Editing a Nanobody Against a LytTR Family Transcriptional Regulator

The starting design is a nanobody that rests its CDR3 loop along a strand of the target, a LytTR family transcriptional regulator from Spirosoma, while CDR2 meets a loop near the target's N-terminus. All structures and binding effects here are predictions from computer models, not measurements.

Target sequence: MVFCLKHEPDLSNQLLNWPPLRVYSAISGHQWLTTADLVYLAGEHNYSWLHWADGSRILIPYTLKRMQTQLPPTSFIRLHRSFVVNRKFVERVETHPTANHQLYLCTGTSLPISRKRWSIVRGQLKLVKVGIGTDR

Starting nanobody: EVQLVESGGGLVQTGDSLRLSCAASGSTSNIRSMAWFRQAPGKQRELVARVTYEGRTLYADFAKVRFTISRDTAKQTVYLQMSSLRPEDTAVYYCAVNKGPYTYWGQGTQVTVSS

Backbone model:
């Protein structure tokens, strides 16, 4: 089955309002990172990879849980123990009968949604099944 | 690698106008947005206004009526025109630039509005 985002008022204003993240990088020390074009985060033990729309990525020595507390909660949704996505970049979700569901980004990347989180994630992303009378 | 120089701050009276300027230099290609933030003593730094590379503007609620952000793309300069200033506008005003994953800050310019 295919699910798409329901049209919502201006989510980009919340991201533009959000203050930049103050983080530590072993290479560059303390830095200020923008959230507006931050696409997704991937957790790896006590580290998080942050991925931006321009293709750059930065490894931060913060857990995914810690990173998520510093991000706009209506925009950044936990998909999986290892993934948080910015809903601004979500194109669609395709469900699978026996495996993790796949969330597709407009940047071309796909991310897994854990099966047990699907109900929560569908609600948080405000996804609708593709069908007659659905407006995008 | 982006350097920001703010100017235009100072001491003014309630009701006065003031124009802040911020010039970006260094590696200024692909700037995604330019913005003004402010920080009053004992408060967190807060957004005042932002302009994106597409020309879209965003204002905090307190700034919507009295402040105008604009930019000169050729000079890589952002302006904040502040009108009808009030004592509660007293703060250090910071220029900020988003480029790639990073936000770059100026050192700030003090604005003080007396009664």
């Amino acid at each position: 089955m295919v699910f798409c985002l329901k049209h919502e008022p201006d989510l980009s204003n919340q991201l533009l309002n959000w203050p930049p993240l103050r983080v530590y990088s072993a290479i560059s020390g303390h830095q200020w990172l923008t959230t507006a074009d931050l696409v997704y985060l991937a957790g790896e033990h006590n580290y998080s990879w942050l991925h931006w729309a321009d293709g750059s990525r930065i490894l931060i020595p913060y857990t995914l849980k810690r990173m998520q507390t510093q991000l706009p909660p209506t925009s950044f949704i936990r998909l999986h123990r290892s993934f948080v996505v910015n809903r601004k970049f979500v194109e669609r979700v395709e469900t699978h009968p026996t495996a993790n569901h796949q969330l597709y980004l407009c940047t071309g990347t796909s991310l897994p949604i854990s099966r047990k989180r699907w109900s929560i994630v569908r609600g948080q992303l405000k996804l609708v099944k593709v069908g007659i009378g659905t407006d995008r | 690698e982006v350097q920001l120089v703010e100017s235009g701050g100072g001491l003014v009276q309630t009701g006065d106008s003031l124009r802040l300027s911020c010039a970006a230099s260094g590696s200024t290609s692909n700037i995604r947005s330019m913005a003004w933030f402010r920080q009053a003593p004992g408060k967190q730094r807060e957004l005042v206004a932002r302009v994106t590379y597409e020309g879209r503007t965003l204002y905090a609620d307190f700034a919507k009526v009295r402040f105008t952000i604009s930019r000169d793309t050729a000079k890589q300069t952002v302006y904040l025109q502040m009108s009808s200033l009030r004592p509660e506008d007293t703060a250090v005003y910071y220029c900020a630039v988003n480029k790639g994953p990073y936000t770059y800050w100026g050192q700030g310019t003090q604005v003080t509005v007396s009664s």

Numbering runs sequentially along each chain rather than following an antibody scheme. In CDR3, Pro101 and Thr103 form backbone-to-backbone hydrogen bonds with target Thr34 and Trp32, respectively. Framework Trp105 lies against target Pro20 and Trp32. Each candidate applies its edits to the parent sequence, the best nanobody so far.

The first candidate is Thr52Ala/Gly100Leu/Pro101Lys/Thr103Ile. In CDR2, Thr52 touches target Leu16. Gly100 only grazes the target, while Pro101 rests on target Trp52 and Ile58, and Thr103 on target Pro20 and Trp32. The nanobody is now predicted to bind far less readily. No reliable pose emerges, perhaps because so much of the strand-pairing segment changes at once.

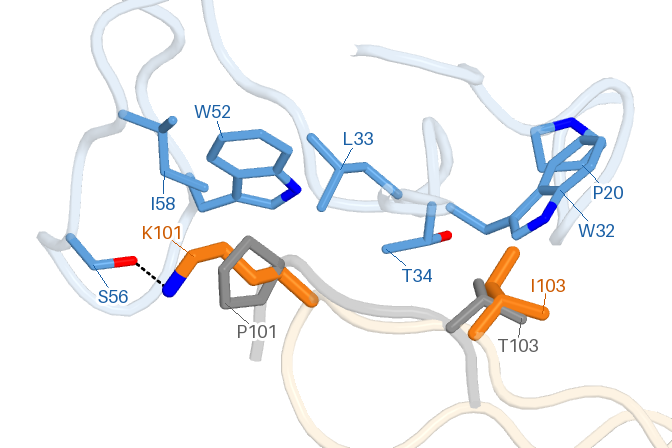
Pro101Lys and Thr103Ile near target Trp32, Thr34 and Trp52, with old side chains gray, new ones orange and target residues blue. The close-ups each come from a single predicted structure, whose polar contacts are dashed; the description keeps to bonds found in a majority of the models.

Next comes Leu58His/Gly100Phe/Pro101Lys/Tyr102Met. In CDR2, Leu58 contacts target Asn13, Leu16 and Asn17. Beside Gly100 and Pro101, Tyr102 covers target Leu33 and Ile58 and hydrogen-bonds to target Gln31. These edits make the modelled nanobody much less sticky. Its placement is uncertain; flexible lysine and methionine may be poor substitutes for two rings on a nonpolar surface.

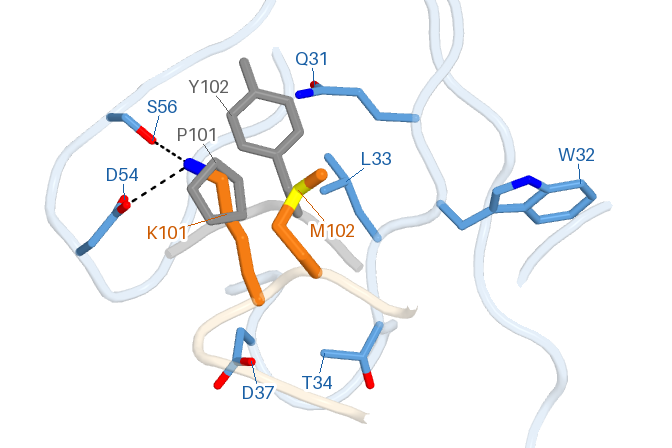
Pro101Lys and Tyr102Met beside target Gln31, Leu33 and Thr34.

Thr52Ser/Arg56Ser/Tyr102Arg/Thr103Asp alters both loops. In CDR2, Arg56 forms a salt bridge with target Asp10 and hydrogen bonds with target Ser12 and Asn13, while Tyr102 and Thr103 lie along the target strand. Predicted binding falls far short of the parent's. The model finds no dependable arrangement, plausibly because charged side chains now face a largely hydrophobic patch.

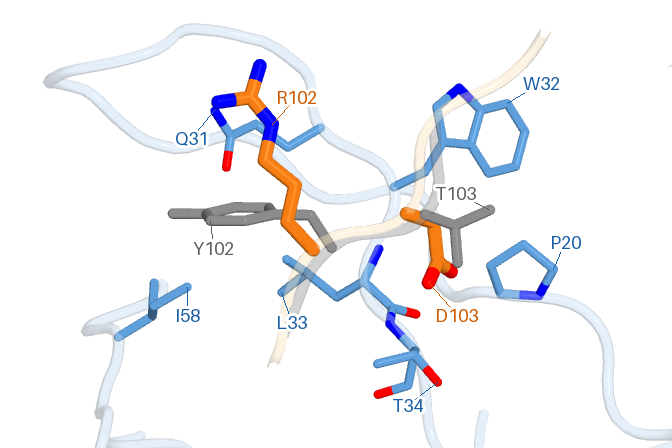
Thr103Asp and Tyr102Arg, laid onto the earlier design's pose, near target Trp32, Leu33 and Ile58.

In Arg50Leu/Pro101Phe/Thr103Ser, the two strand-pairing residues change along with CDR2's Arg50, which leans on target Leu16 and hydrogen-bonds to its backbone. This candidate is expected to bind far less readily, and it has no trustworthy pose. Phenylalanine is nonpolar but lacks proline's hold on backbone shape, and serine offers little surface for packing; either could contribute.

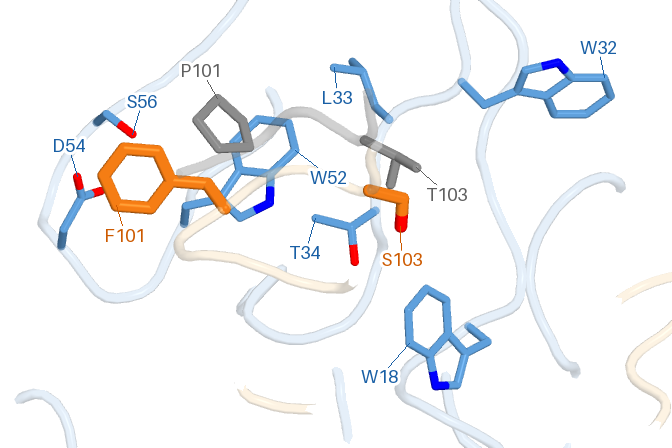
Pro101Phe and Thr103Ser near target Trp32, Thr34 and Trp52.

Arg32Lys/Arg50Pro/Tyr102Ala replaces CDR1's Arg32, which forms a salt bridge with target Asp37, together with Arg50 at the target loop and Tyr102 at the strand. The nanobody becomes much less sticky in the prediction, with no settled position. Alanine cannot cover what tyrosine does, and proline at position 50 may distort the nanobody's own strand.

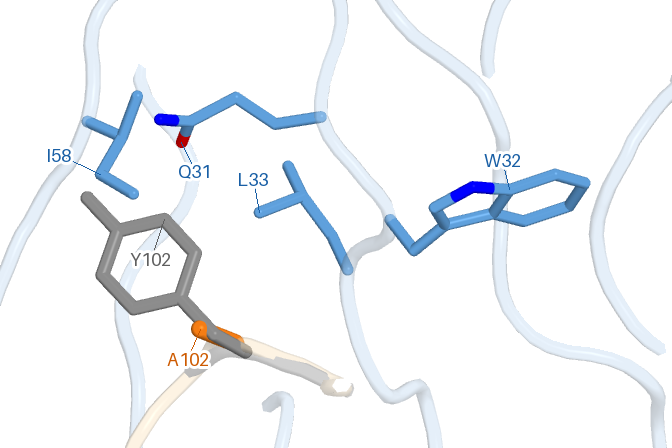
Tyr102Ala, laid onto the earlier design's pose, beside target Gln31, Leu33 and Ile58.

Arg32Asn/Thr52Asn/Tyr102Leu changes the residues touching target Asp37, Leu16 and the Leu33 and Ile58 patch, respectively. Computed binding greatly underperforms the parent's. No convincing complex forms. Leucine keeps position 102 nonpolar, which hints that hydrophobicity alone is insufficient, though the two asparagines may share the blame.

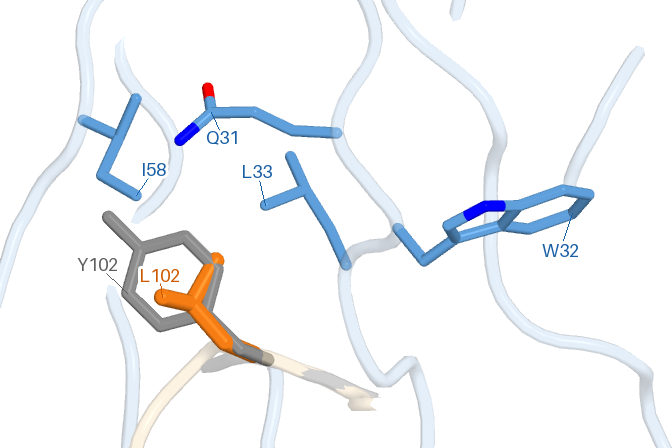
Tyr102Leu near target Gln31, Leu33 and Ile58.

Arg56Tyr/Leu58Met/Asn98Gln changes two CDR2 contacts with the target's N-terminal loop, plus CDR3's Asn98, which touches and hydrogen-bonds to target Thr34. The nanobody is predicted to bind far less readily. Its pose is unresolved even though the strand-pairing residues are intact, suggesting that their surroundings matter too.

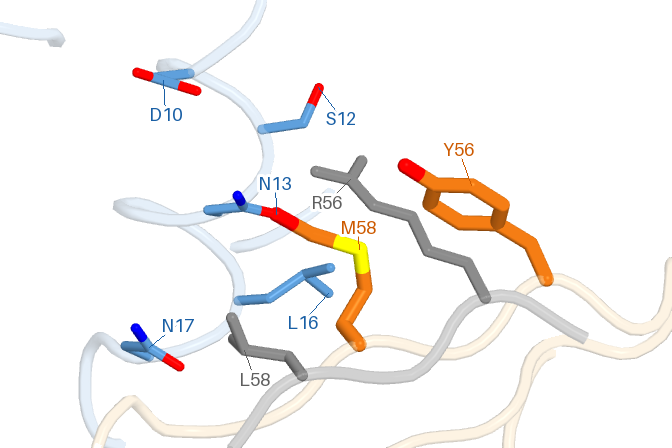
Leu58Met and Arg56Tyr near target Asp10, Asn13 and Leu16.

Arg50His/Leu58Pro/Asn98Pro/Gly100Ser replaces two residues resting on target Leu16, the asparagine bonded to target Thr34, and the glycine that skims target Thr34, Trp52 and Asp54. These edits render the nanobody stickier in the model, and the candidate becomes the parent sequence. His50 now meets target Gln14 and Leu15, Pro58 touches target Asn13 and Leu16, Pro98 reaches target Leu15, and Ser100 hydrogen-bonds to target Asp37.

The framework also joins in: Leu47 shifts from target Asn17 to Leu15 and Leu16, and Arg45 meets target Trp32. Arg32 loses its salt bridge and Thr52 its contact. Better burial of the target's two leucines probably outweighs these losses, but no single edit can be credited.

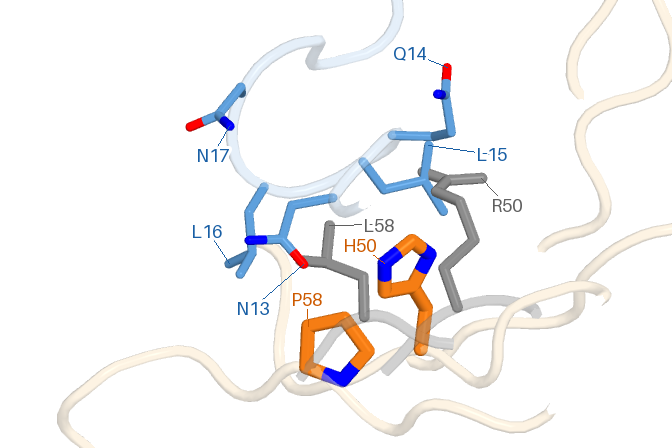
Leu58Pro and Arg50His beside target Gln14, Leu15 and Leu16.

On this new parent, Thr52Arg/Tyr59Leu/Tyr102Asn changes Thr52, now without a steady contact, CDR2's Tyr59, which just brushes target Leu16, and Tyr102, still on target Leu33 and Ile58. Predicted binding trails the parent's by a wide margin, and no credible pose appears. Small, polar asparagine on that nonpolar patch is a likely cause.

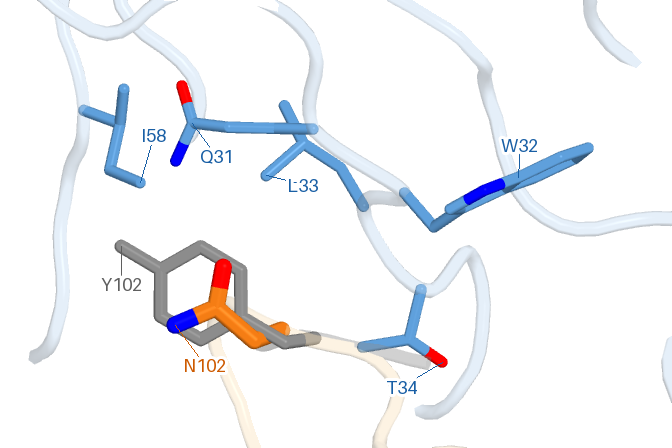
Tyr102Asn near target Leu33 and Ile58.

Thr52Arg/Arg56Leu/Tyr102Phe removes only the hydroxyl from Tyr102 and replaces Thr52 and Arg56, the latter now just grazing target Ser12. The candidate is expected to bind far less readily. Phe102 keeps the packing on target Leu33 and Ile58, Leu56 makes no steady contact, and Arg52 and His50 reach target Leu16. However, Leu47 leaves both target leucines for Asn17, and His50 loses target Gln14. This shift may be costly, but the contacts do not fully explain so large a drop.

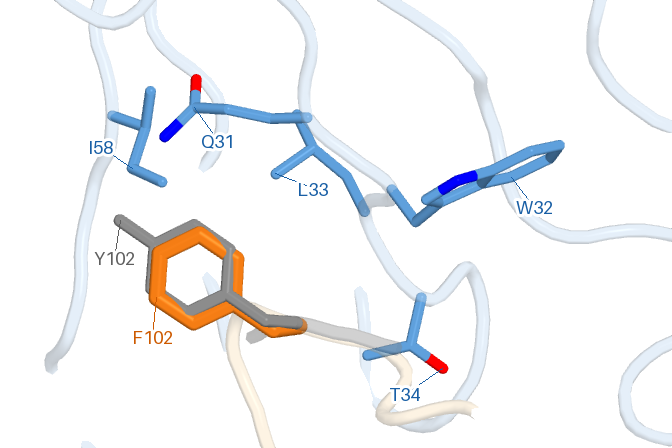
Tyr102Phe beside target Gln31, Leu33 and Ile58.

Arg32Asn/His50Arg/Glu54Asp/Pro58Leu restores the original residues where His50 and Pro58 meet the target loop. Arg32 and CDR2's Glu54 have no steady contacts. The modelled nanobody is less sticky than its parent. Arg50 regains its bond to the backbone of target Leu16, and Leu58 touches target Leu16 and Asn17, but Leu47 again leaves the two leucines and Ser100 trades target Asp37 for Trp52. Since Asn32 and Asp54 also stay clear of the target, the result suggests that His50 and Pro58 together seat the loop better.

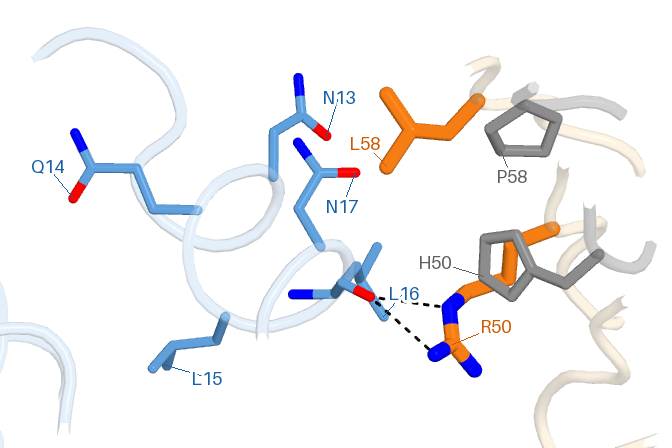
His50Arg and Pro58Leu near target Leu15, Leu16 and Asn17.

Arg56Tyr/Ser100Gly/Tyr102Gly/Thr103Val changes the marginal Arg56, Ser100 with its bond to target Asp37, Tyr102 on the nonpolar patch, and Thr103 against target Trp32. Computed binding lags far behind the parent's, with no reliable placement. Two glycines probably loosen CDR3 while stripping away side-chain contacts.

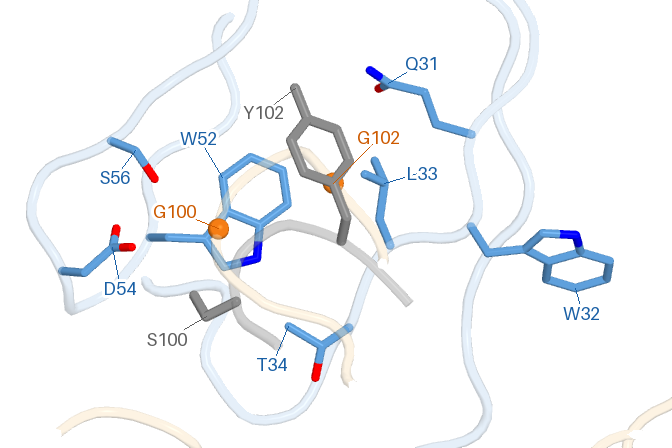
Ser100Gly and Tyr102Gly near target Leu33, Thr34 and Trp52.

Thr52Ser/Tyr59Asp/Pro101Val combines two peripheral CDR2 positions with Pro101, which bonds to target Thr34 and rests on target Trp52 and Ile58. The nanobody is predicted to bind far less readily. It adopts a different pose, with Ser52 touching target Leu16 and bonding to target Asn17, and Asp59 grazing target Pro19. Val101 retains only target Trp52, suggesting that proline helps align the backbone with the strand.

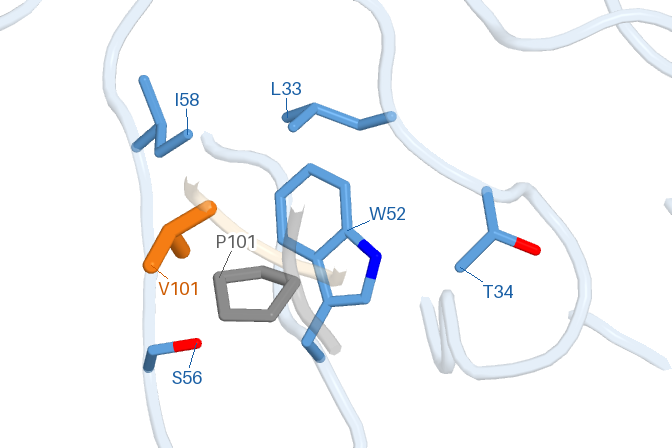
Pro101Val beside target Thr34, Trp52 and Ile58.

Tyr59Asp/Ser100Asp/Pro101Lys changes Tyr59 at the edge of target Leu16, along with the neighbors bonded to target Asp37 and Thr34. The prediction is a much less sticky nanobody, and no pose is well supported. Besides the loss of proline, Asp100 may be repelled by target Asp37 and Asp54.

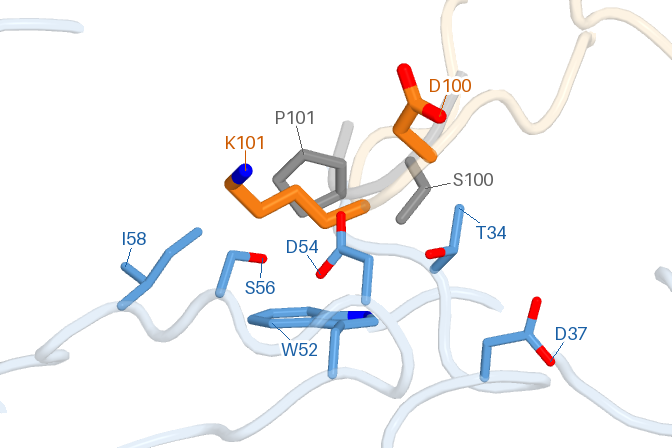
Pro101Lys and Ser100Asp near target Thr34, Asp37 and Asp54.

Arg56Ser/Tyr59Leu/Thr103Met replaces two residues that hardly reach the target, plus Thr103, which touches target Trp32 and pairs with its backbone. Predicted binding outperforms the parent's, and this candidate becomes the parent sequence. Met103 keeps the backbone bond and packs among target Leu15, Pro20, Trp32 and Thr34, while His50 gains a hydrogen bond to the backbone of target Leu15. Ser56 has no steady contact and Leu59 remains marginal. Methionine's long, unbranched side chain plausibly fills space that threonine leaves open, although it is not tested alone.

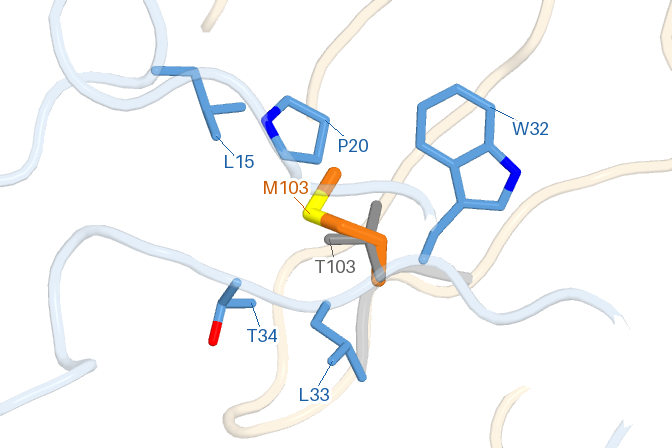
Thr103Met among target Leu15, Pro20, Trp32 and Thr34.

Leu59Asp/Pro101Asn/Tyr102Phe changes Leu59, which brushes target Leu16, and the two rings covering target Leu33, Trp52 and Ile58. The nanobody is expected to bind far less readily and lacks a dependable pose. Asparagine supplies neither proline's rigidity nor its nonpolar surface, which may account for much of the loss.

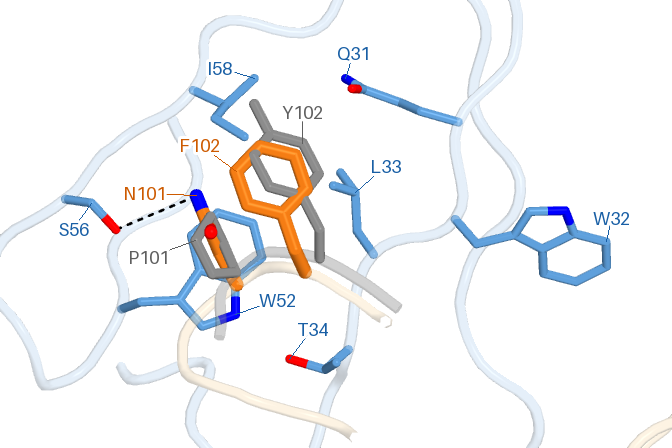
Pro101Asn and Tyr102Phe near target Leu33, Thr34, Trp52 and Ile58.

Ala35Ser/Leu59Phe/Ser100Glu/Tyr102Lys changes Tyr102 on its nonpolar patch and three light contacts: CDR1's Ala35 by target Leu15, Leu59 by target Leu16, and Ser100, now only skimming target Asp37 and its neighbors. The modelled nanobody is much less sticky, with no clear placement. Glutamate near target aspartates and lysine over hydrophobic residues are both plausible liabilities.

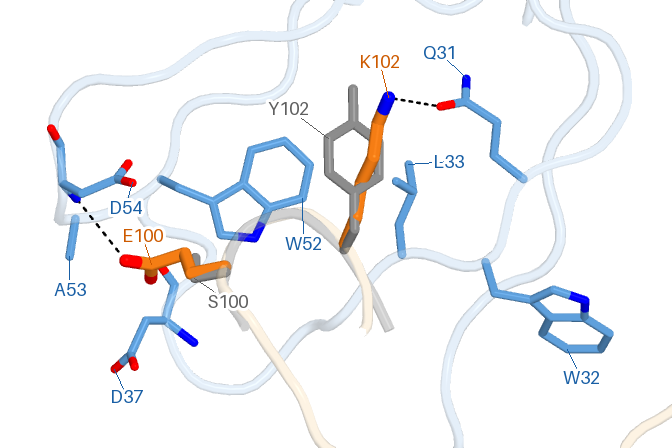
Ser100Glu and Tyr102Lys near target Leu33, Asp37 and Asp54.

The best design overall is therefore Arg50His/Arg56Ser/Leu58Pro/Tyr59Leu/Asn98Pro/Gly100Ser/Thr103Met. It is predicted to bind far better than the starting nanobody, through a confidently modelled interface.

Final nanobody: EVQLVESGGGLVQTGDSLRLSCAASGSTSNIRSMAWFRQAPGKQRELVAHVTYEGSTPLADFAKVRFTISRDTAKQTVYLQMSSLRPEDTAVYYCAVPKSPYMYWGQGTQVTVSS

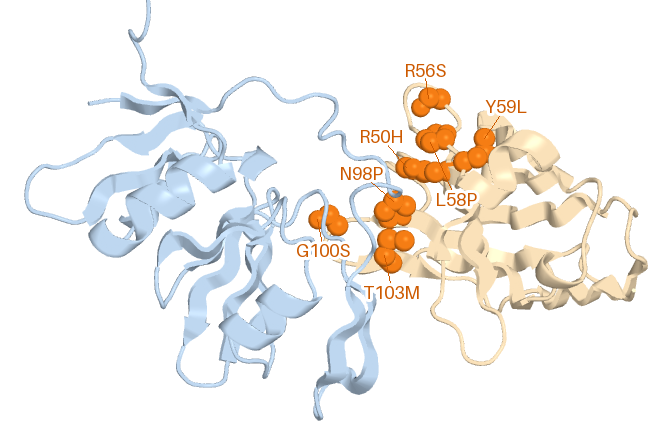
The whole final complex, with the target pale blue, the nanobody pale orange and side chains that differ from the start as orange spheres.

The predictions favor a binder that pairs its backbone with target Trp32 and Thr34 and covers the nonpolar surface on either side. In CDR3, that means rigid proline at 101 against target Trp52 and Ile58, tyrosine at 102 over target Leu33 and Ile58, and a long, flexible, nonpolar side chain such as methionine at 103. Every candidate that replaces Pro101 or Tyr102 fares far worse, though always with other edits present.

At the target's Gln14 to Leu16 loop, the predictions favor compact rings, histidine at 50 and proline at 58. The nanobody's framework completes the interface, with Leu47 on both target leucines, Phe37 on target Leu15 and Pro20, and Arg45 and Trp105 on target Trp32. The starting salt bridges appear dispensable. The models suggest keeping position 100 small and uncharged, and avoiding charges at 101 through 103, added flexibility in CDR3, and CDR2 changes that draw Leu47 away from the target's leucines.